The target is a transcriptional regulator from Streptomyces.

Target sequence: MSTEGHALEVDDVVHQRTRLSILSLLNEVGSAEFTYVRDTLDLTDGNLGRHVEVLTGRGLVTCERRPALGGRTRMWVTITREGRAAFGAEIEALRRLVQRYDAPRG

Starting nanobody, numbered sequentially along the chain: QVQLQESGGGLVQPGGSLRLSCIASGRTSSLFDMGWFRQVPGKERTFVSGIDGIDDSTYYVNSVKGRFTISRDRAKNTVYLQMNSLKPEDTAVYYCAAQGFVSPPIYWGQGTQVTVSS

Predicted complex (target, then binder):
Amino acid sequence: MSTEGHALEVDDVVHQRTRLSILSLLNEVGSAEFTYVRDTLDLTDGNLGRHVEVLTGRGLVTCERRPALGGRTRMWVTITREGRAAFGAEIEALRRLVQRYDAPRG
Amino acid sequence: QVQLQESGGGLVQPGGSLRLSCIASGRTSSLFDMGWFRQVPGKERTFVSGIDGIDDSTYYVNSVKGRFTISRDRAKNTVYLQMNSLKPEDTAVYYCAAQGFVSPPIYWGQGTQVTVSS
């Protein structure tokens, strides 16, 4: 029996559940403030920071400080074109898996 | 999205006081940074005062420090600007601003006129 059709062709950096969630959120909104991402995904500062560092190292997101209304700077995270493409490839792989098991009943 | 409605502007003599209010509605958050800007005809809109959405730290341009006080009522989604010891230089349209956490980041009200003249 061939198992070649069951291999999930995903990028491990993108497929990791936390990083996939970060990319999903940012793909929807484009750019978001660090603490907003943290609280939306129920993460700690350290956990989010480590995953953002991994994503940045692969060029999938960028970070910058932007001034806020009160003069304080806040860290913003932005998905890149490469990040959107990598997220899209992940979604396509998962869609193919789901479609294999998506059979009508009744 | 977010709608901001200012009120409380008007005509006042030098040395007088006014209290501006700004009510936020729509997809608001009590964690938004809120603030006030002002604009004199022919010039750019400039920062007056802000209040941090997370810890309520307050910020002021130097020309209003000690005279203006920003505050907020998180339960009412309302920010206030108490303006004391008003000077003719404070004459401007005052705009409420709210900064969200996703792009685009800044929402603006329609403005309320403050006029200080003898």
């Amino acid at each position: 029996m061939s198992t070649e059709g069951h291999a999930l062709e995903v990028d491990d950096v993108v497929h990791q559940r936390t990083r996939l969630s970060i990319l999903s959120l940012l793909n929807e909104v484009g750019s978001a403030e660090f603490t907003y991402v943290r609280d939306t995904l129920d993460l700690t500062d350290g956990n989010l920071g480590r995953h953002v560092e991994v994503l940045t190292g692969r060029g999938l997101v960028t970070c910058e400080r932007r001034p806020a209304l009160g003069g304080r700077t806040r860290m913003w995270v932005t998905i890149t074109r490469e990040g959107r493409a990598a997220f899209g490839a992940e979604i396509e792989a998962l869609r193919r898996l789901v479609q294999r098991y998506d059979a009508p009943r009744g | 999205q977010v709608q901001l409605q200012e009120s409380g502007g008007g005509l006042v003599q030098p040395g007088g006081s006014l209290r501006l209010s700004c009510i936020a509605s729509g997809r608001t958050s009590s964690l938004f940074d809120m603030g006030w800007f002002r604009q004199v005809p022919g010039k750019e809109r400039t920062f007056v005062s802000g209040i941090d959405g997370i810890d309520d730290s307050t910020y002021y341009v130097n020309s209003v420090k000690g005279r203006f006080t920003i505050s907020r009522d998180r339960a009412k989604n309302t920010v206030y600007l108490q303006m004391n010891s008003l000077k003719p230089e404070d004459t401007a349209v005052y705009y409420c601003a709210a900064q969200g956490f996703v792009s685009p980041p800044i929402y603006w009200g329609q403005g309320t006129q403050v006029t200080v003249s003898s």

All structures and effects on binding described here are computed estimates, and none has been measured.

As far as binding the target goes, p.Ile54Phe is predicted to be highly beneficial. In CDR2 of the starting nanobody, Ile54 only grazes target Thr35 and Arg74. Phenylalanine packs against both and also reaches target Glu33 and Tyr36, so a broad, flat ring probably fills this surface better. Binder Asp55 loses its salt bridge to target Arg72, and binder Tyr59 leaves target Gly70, but the gain apparently outweighs both losses. This design becomes the reference, the one on which further mutations are made and against which they are judged.

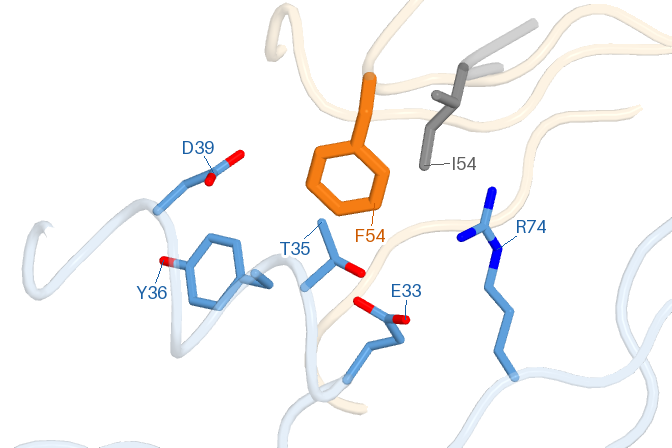
Mutation p.Ile54Phe near target Glu33, Thr35, Tyr36 and Arg74, with the old side chain gray, the new one orange and target residues blue, as in all close-ups. Only one of the repeated predictions is pictured each time, with dashes for its possible hydrogen bonds; the text counts only contacts that most of the models share.

Under p.Gly53Arg/p.Ile106Val, the predicted affinity moves sharply downward. Gly53 in CDR2 lightly brushes target Arg74, as Ile106 in CDR3 does target Leu69, and the variant has no reliable bound pose. An arginine beside Arg74 could bring crowding and charge repulsion, but the two mutations cannot be assessed separately.

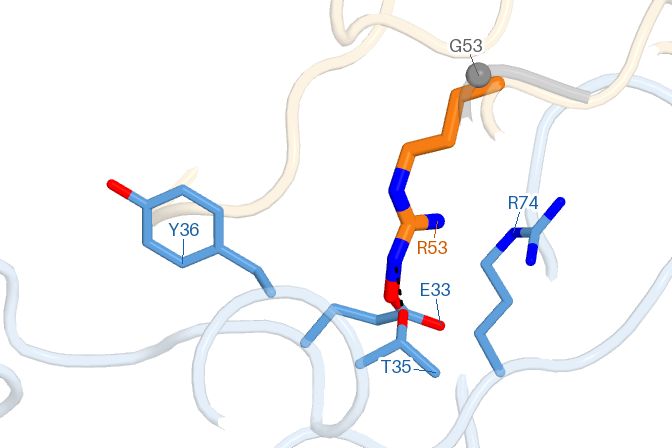
Mutation p.Gly53Arg with target Glu33, Thr35, Tyr36 and Arg74.

For p.Phe101Leu, the computed verdict is strongly detrimental. Phe101 in CDR3 makes a backbone-to-backbone hydrogen bond with target Glu33 and lies against target Glu33, Tyr36 and Arg74. Leucine keeps the bond but packs only on Tyr36, and binder Phe54 also loses Glu33. New contacts elsewhere, including a backbone bond between binder Ser103 and target Ser31, do not compensate. Hydrophobicity alone seems insufficient here.

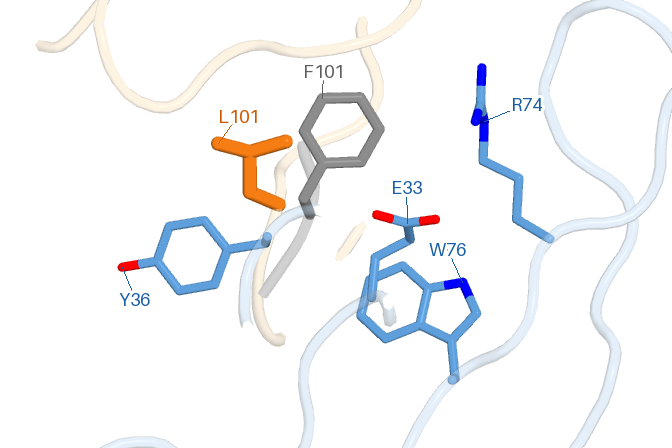
Mutation p.Phe101Leu with target Glu33, Tyr36, Arg74 and Trp76.

With p.Phe54Met, the prediction flags a large possible loss of affinity. Of the target residues covered by the ring, methionine retains Thr35 and gives up Glu33, Tyr36 and Arg74, although binder Ser103 gains hydrogen bonds to the backbone of target Val29 and Ser31. Like the original isoleucine, this aliphatic chain appears unable to replace an aromatic face. The reference keeps Phe54.

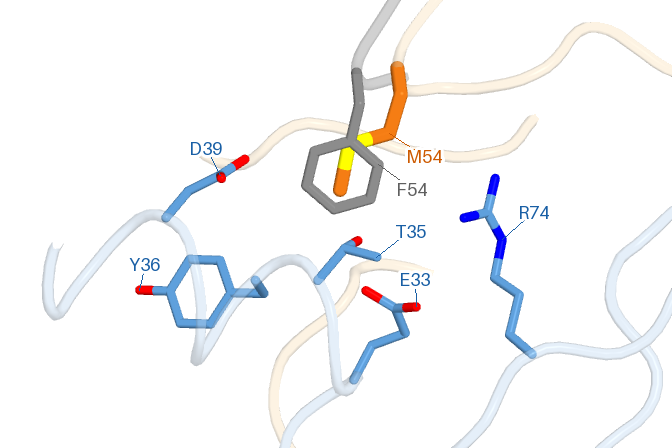
Mutation p.Phe54Met with target Glu33, Thr35, Tyr36, Asp39 and Arg74.

Mutation p.Val102Ala is expected to make the nanobody a looser binder than the reference. Val102 in CDR3 rests on target Val29, Ala32 and Tyr36, where helix and strand residues meet. Alanine still touches Val29 and Tyr36 but no longer Ala32, and binder Ala97 gains contact with target Leu69. A lone methyl group may leave the site underfilled.

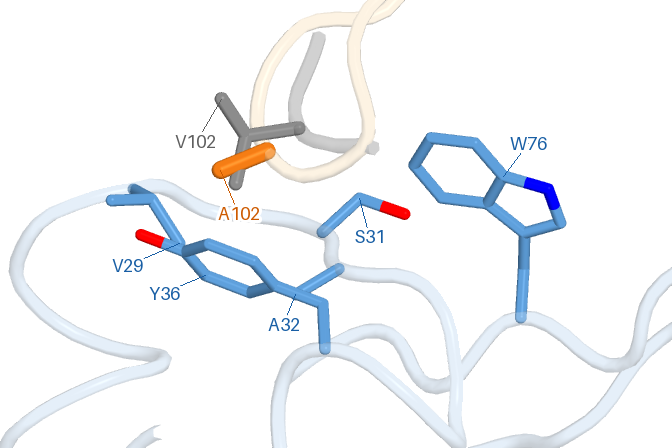
Mutation p.Val102Ala with target Val29, Ala32 and Tyr36.

In terms of target binding, p.Leu31Tyr/p.Asp33Leu is predicted to be very detrimental. Both positions lie in CDR1: Leu31 packs on target Tyr36, while Asp33 touches target Leu69 and forms salt bridges with target Arg72 and Arg74. No dependable complex emerges for the variant. Removing a negative charge beside these arginines is a plausible cause, though the bulkier tyrosine may contribute.

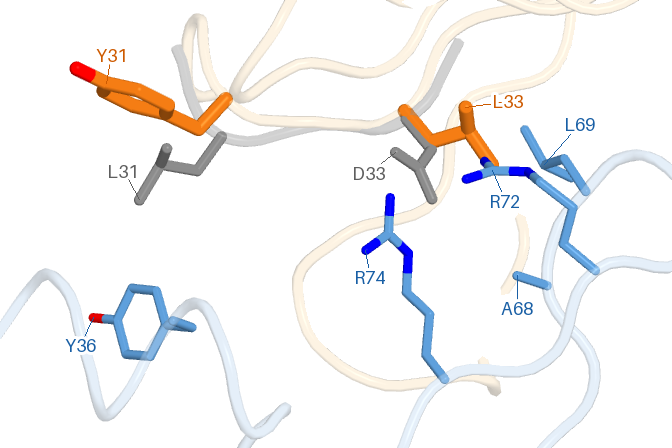
Mutations p.Leu31Tyr/p.Asp33Leu, overlaid on the reference pose, with target Tyr36, Leu69, Arg72 and Arg74.

Under p.Val102Thr, the modelled affinity moves upward. Threonine keeps the packing on target Val29 and Tyr36 and loses Ala32, just as alanine does, so the contacts do not explain the gain. It may help that threonine preserves valine's compact, branched shape while exchanging a methyl for a hydroxyl. This design is the new reference.

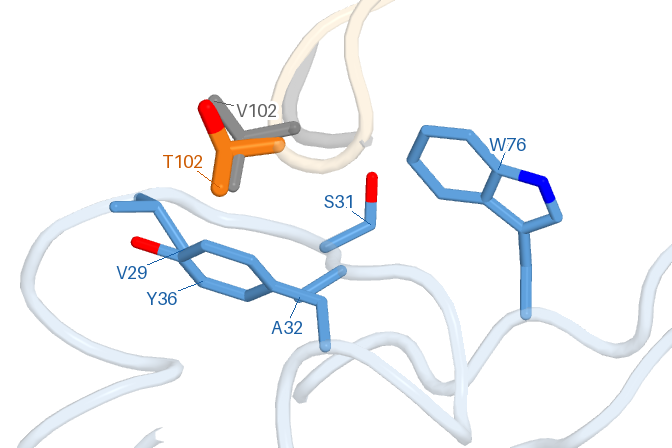
Mutation p.Val102Thr with target Val29, Ala32 and Tyr36.

The p.Thr102Leu design receives a strongly detrimental verdict in the prediction. Leucine touches target Val29 and Tyr36 and regains Ala32, while binder Gln99 adds a hydrogen bond to the backbone of target Pro67. More contact evidently need not mean a better fit; the longer side chain may be awkward in a site sized for valine or threonine.

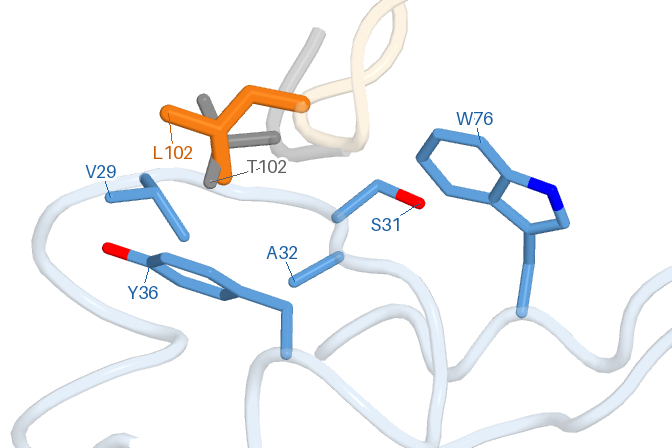
Mutation p.Thr102Leu with target Val29, Ala32 and Tyr36.

For p.Asp33Glu, a large possible drop in affinity is predicted. Binder Asp33 forms a salt bridge with target Arg74, and with glutamate the nanobody cannot be placed on the target with confidence. Since the charge is unchanged, this ion pair probably depends on the short reach of aspartate as well.

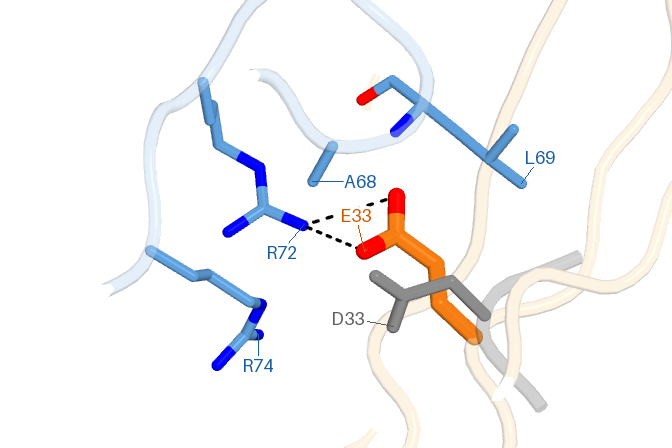
Mutation p.Asp33Glu with target Leu69, Arg72 and Arg74.

The pair p.Asp33Ala/p.Thr102Val is expected to give a much looser binder. Ala33 touches target Leu69 but cannot form the Arg74 salt bridge, and Val102 restores contact with target Ala32. Binder Phe32 settles on target Arg74 and Trp76, while binder Phe54 loses target Glu33, Thr35 and Tyr36. Returning to valine undoes an earlier gain, but the size of the decline suggests that the missing aspartate matters too. The reference stands.

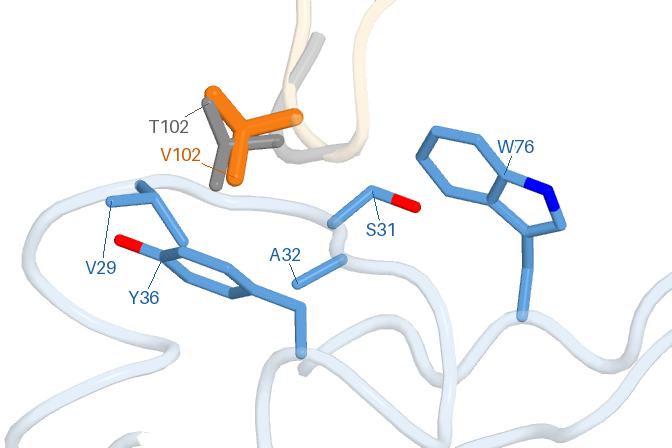
Mutation p.Thr102Val with target Val29, Ala32 and Tyr36.

Where binding is concerned, p.Tyr59Lys/p.Thr102Asn is computed to be highly detrimental. Tyr59 in CDR2 both packs on and hydrogen-bonds to target Arg72; lysine instead lies against target Gly70 and Gly71. Asn102 keeps target Tyr36 but loses Val29. Binder Asp55 regains its salt bridge to Arg72, and framework Phe47 leaves Gly70. Either the positive charge near Arg72 or the poorer packing at position 102 could be responsible.

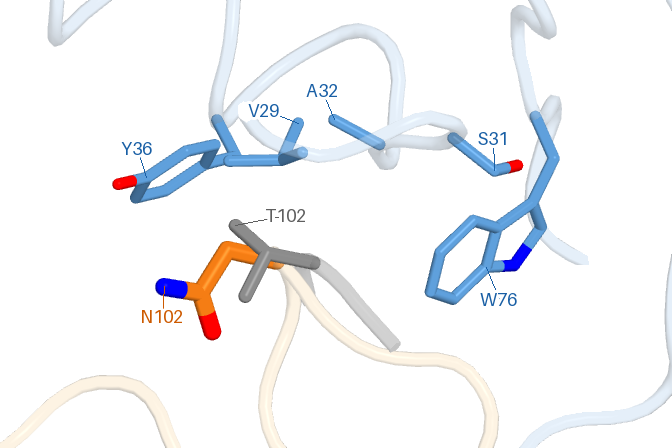
Mutation p.Thr102Asn with target Val29, Ala32 and Tyr36.

With p.Phe101Arg, the predicted affinity falls steeply. Arginine keeps the backbone bond to target Glu33 and the packing on target Tyr36, and adds salt bridges to target Glu33 and Asp39 and hydrogen bonds to target Thr35. However, it loses target Arg74, and binder Phe54 comes away from Glu33, Thr35 and Tyr36. The polar network seems to be bought at the expense of more valuable packing by both rings.

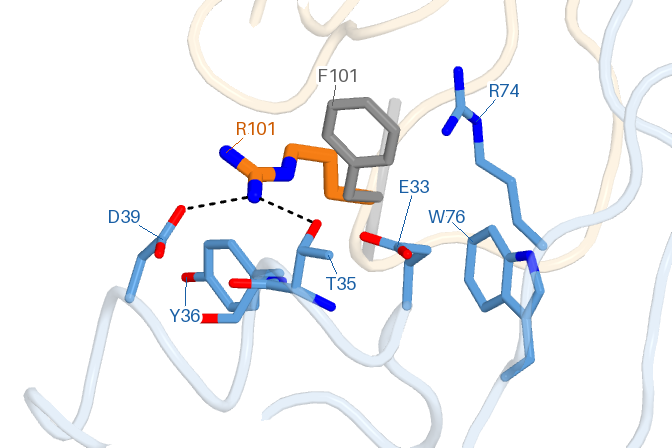
Mutation p.Phe101Arg with target Glu33, Thr35, Tyr36, Asp39 and Arg74.

The modelled verdict on p.Asp52Ile is severely detrimental. Asp52 in CDR2 forms salt bridges with both target Arg72 and Arg74, and the variant yields no trustworthy pose. A hydrocarbon side chain cannot balance these charges, which suggests that the aspartate is a principal anchor.

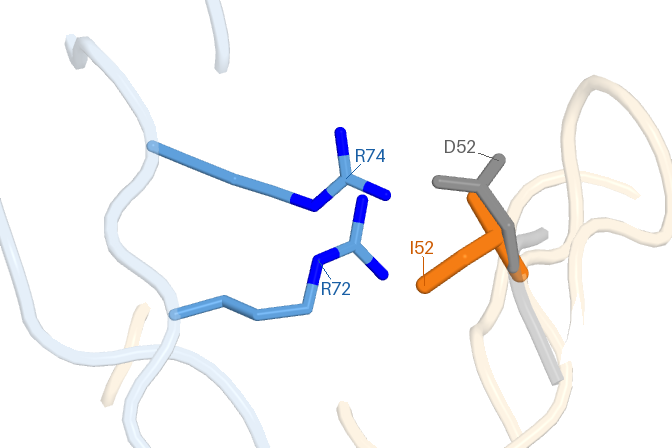
Mutation p.Asp52Ile, overlaid on the reference pose, with target Arg72 and Arg74.

Mutation p.Thr102Trp is flagged for a large loss of predicted affinity. Threonine sits against target Val29 and Tyr36, whereas tryptophan leaves the binding mode unresolved. As with leucine, the likely problem is too much side chain for a small space.

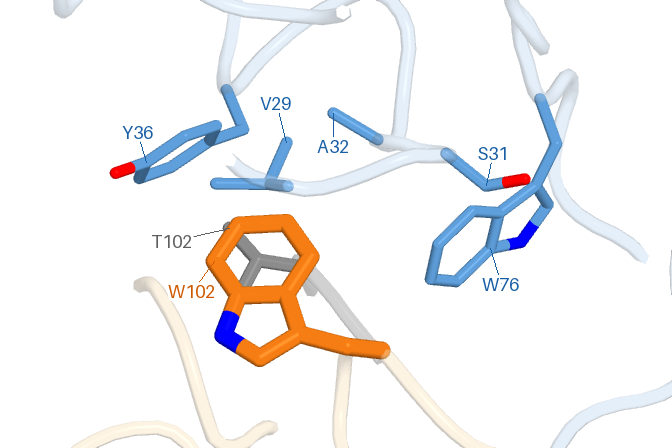
Mutation p.Thr102Trp with target Val29, Ala32 and Tyr36.

Relative to the reference, p.Gly53Tyr is expected to loosen binding. Glycine lies just within reach of target Arg74, but tyrosine finds no consistent partner on the target. Binder Phe54 loses target Glu33, although binder Gln99 gains contacts with target Pro67 and Ala68. Glycine may give CDR2 the backbone freedom to position the neighboring ring, and it is retained.

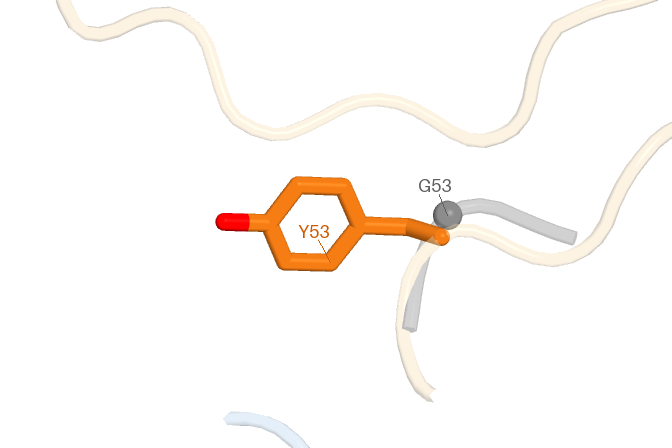
Mutation p.Gly53Tyr, with no target residue close enough to be drawn.

For binding to the target, p.Ala97Val is predicted to be about neutral. At the base of CDR3, valine turns a marginal contact with target Leu69 into proper packing, and binder Gln99 gains a hydrogen bond to the backbone of target Pro67. The extra bulk seems tolerated but brings no clear benefit, so the reference keeps alanine.

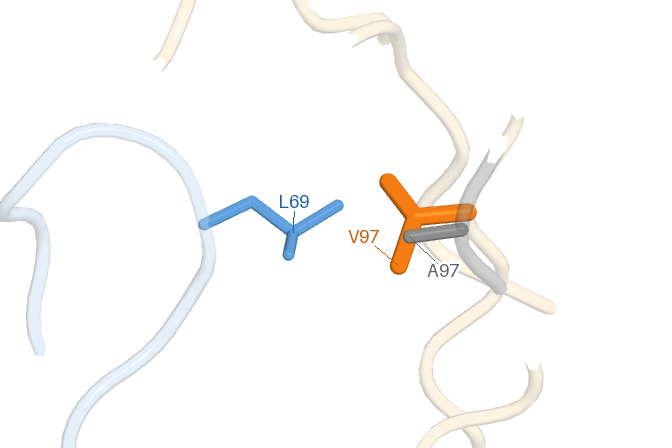
Mutation p.Ala97Val with target Leu69.

Under p.Phe101Gln/p.Ser103Asn, the computed affinity moves far downward. Gln101 keeps the backbone bond and hydrogen-bonds to target Glu33 and Thr35, still touching target Tyr36 but not Arg74. In place of serine's faint contact with target Trp76, Asn103 packs on target Ser31 and bonds to its backbone. Binder Phe54 again loses Glu33, Thr35 and Tyr36. The resemblance to the Arg101 design points toward loss of the ring, though a role for Asn103 cannot be excluded.

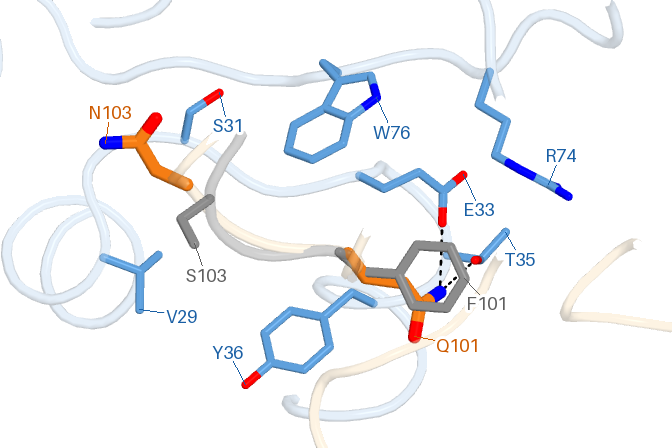
Mutations p.Phe101Gln/p.Ser103Asn with target Ser31, Glu33, Thr35, Tyr36, Arg74 and Trp76.

On p.Asp52Tyr/p.Ser103Pro, the predicted verdict is heavily detrimental. The design gives no credible complex. Tyrosine removes the charge that pairs with target Arg72 and Arg74, a loss poorly tolerated with isoleucine too. Proline, replacing the serine near target Trp76, could also constrain CDR3, so the individual effects remain uncertain.

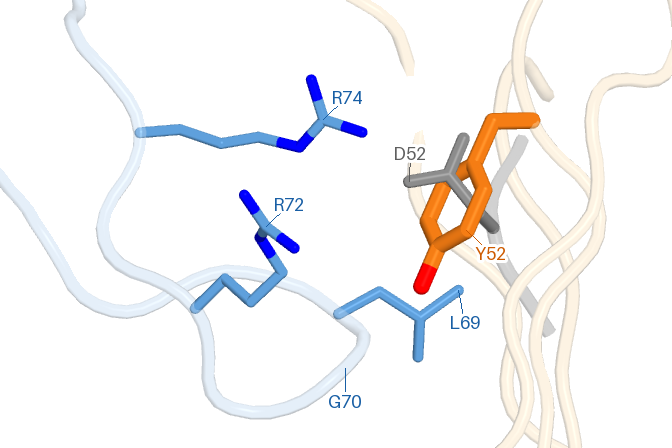
Mutation p.Asp52Tyr with target Leu69, Gly70, Arg72 and Arg74.

For p.Pro104Thr/p.Pro105Thr, the prediction flags a possible gain in affinity. Neither CDR3 proline makes a lasting contact with the target. Thr104 now packs on target Trp76, while Thr105 still has no stable partner. The benefit may come from the new contact, from a less restricted backbone, or from both, and cannot be assigned to either mutation alone. Both are carried forward.

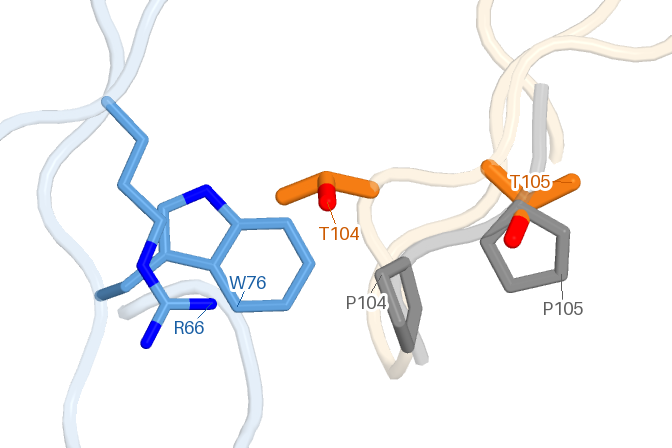
Mutations p.Pro104Thr/p.Pro105Thr with target Arg66 and Trp76.

The best design overall is p.Ile54Phe/p.Val102Thr/p.Pro104Thr/p.Pro105Thr. It is predicted to bind far better than the starting nanobody, with a confidently modelled interface.

Final sequence: QVQLQESGGGLVQPGGSLRLSCIASGRTSSLFDMGWFRQVPGKERTFVSGIDGFDDSTYYVNSVKGRFTISRDRAKNTVYLQMNSLKPEDTAVYYCAAQGFTSTTIYWGQGTQVTVSS

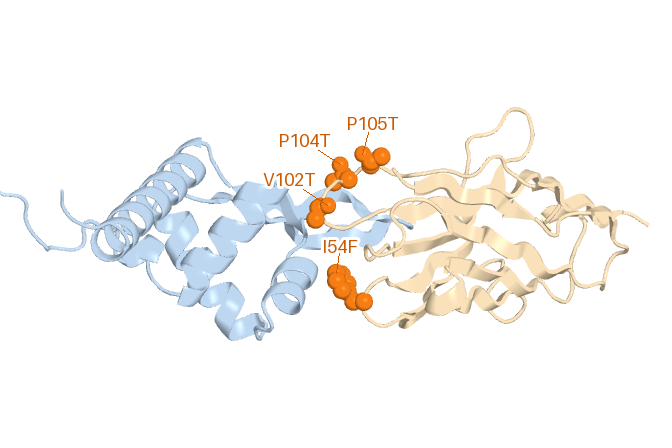
The whole final complex, with the target pale blue, the binder pale orange and side chains that differ from the start shown as orange spheres.

The predictions favor a binder that meets target Arg72 and Arg74 with short acidic side chains: Asp52 pairs with both and Asp33 with Arg74, where even glutamate is a poor substitute. Next to these, they favor aromatic rings at binder positions 54 and 101, both covering target Glu33, Tyr36 and Arg74, with Phe54 extending to Thr35 and the Phe101 backbone bonded to Glu33. Position 102 is best served by a small, branched residue against target Val29 and Tyr36, preferably threonine. Threonines at 104 and 105 are favored as a pair, the first resting on target Trp76. Binder Tyr59 supports target Arg72, binder Phe47 meets target Gly70, and binder Phe37, Gln99 and Ile106 surround target Leu69, though none of these is tested alone.

The same predictions argue against removing or lengthening the aspartates, replacing either ring with an aliphatic or polar chain, putting a bulky residue in place of Gly53, and making position 102 larger or trimming it to alanine. Extra hydrogen bonds and salt bridges do not appear to repay any disturbance of the aromatic packing.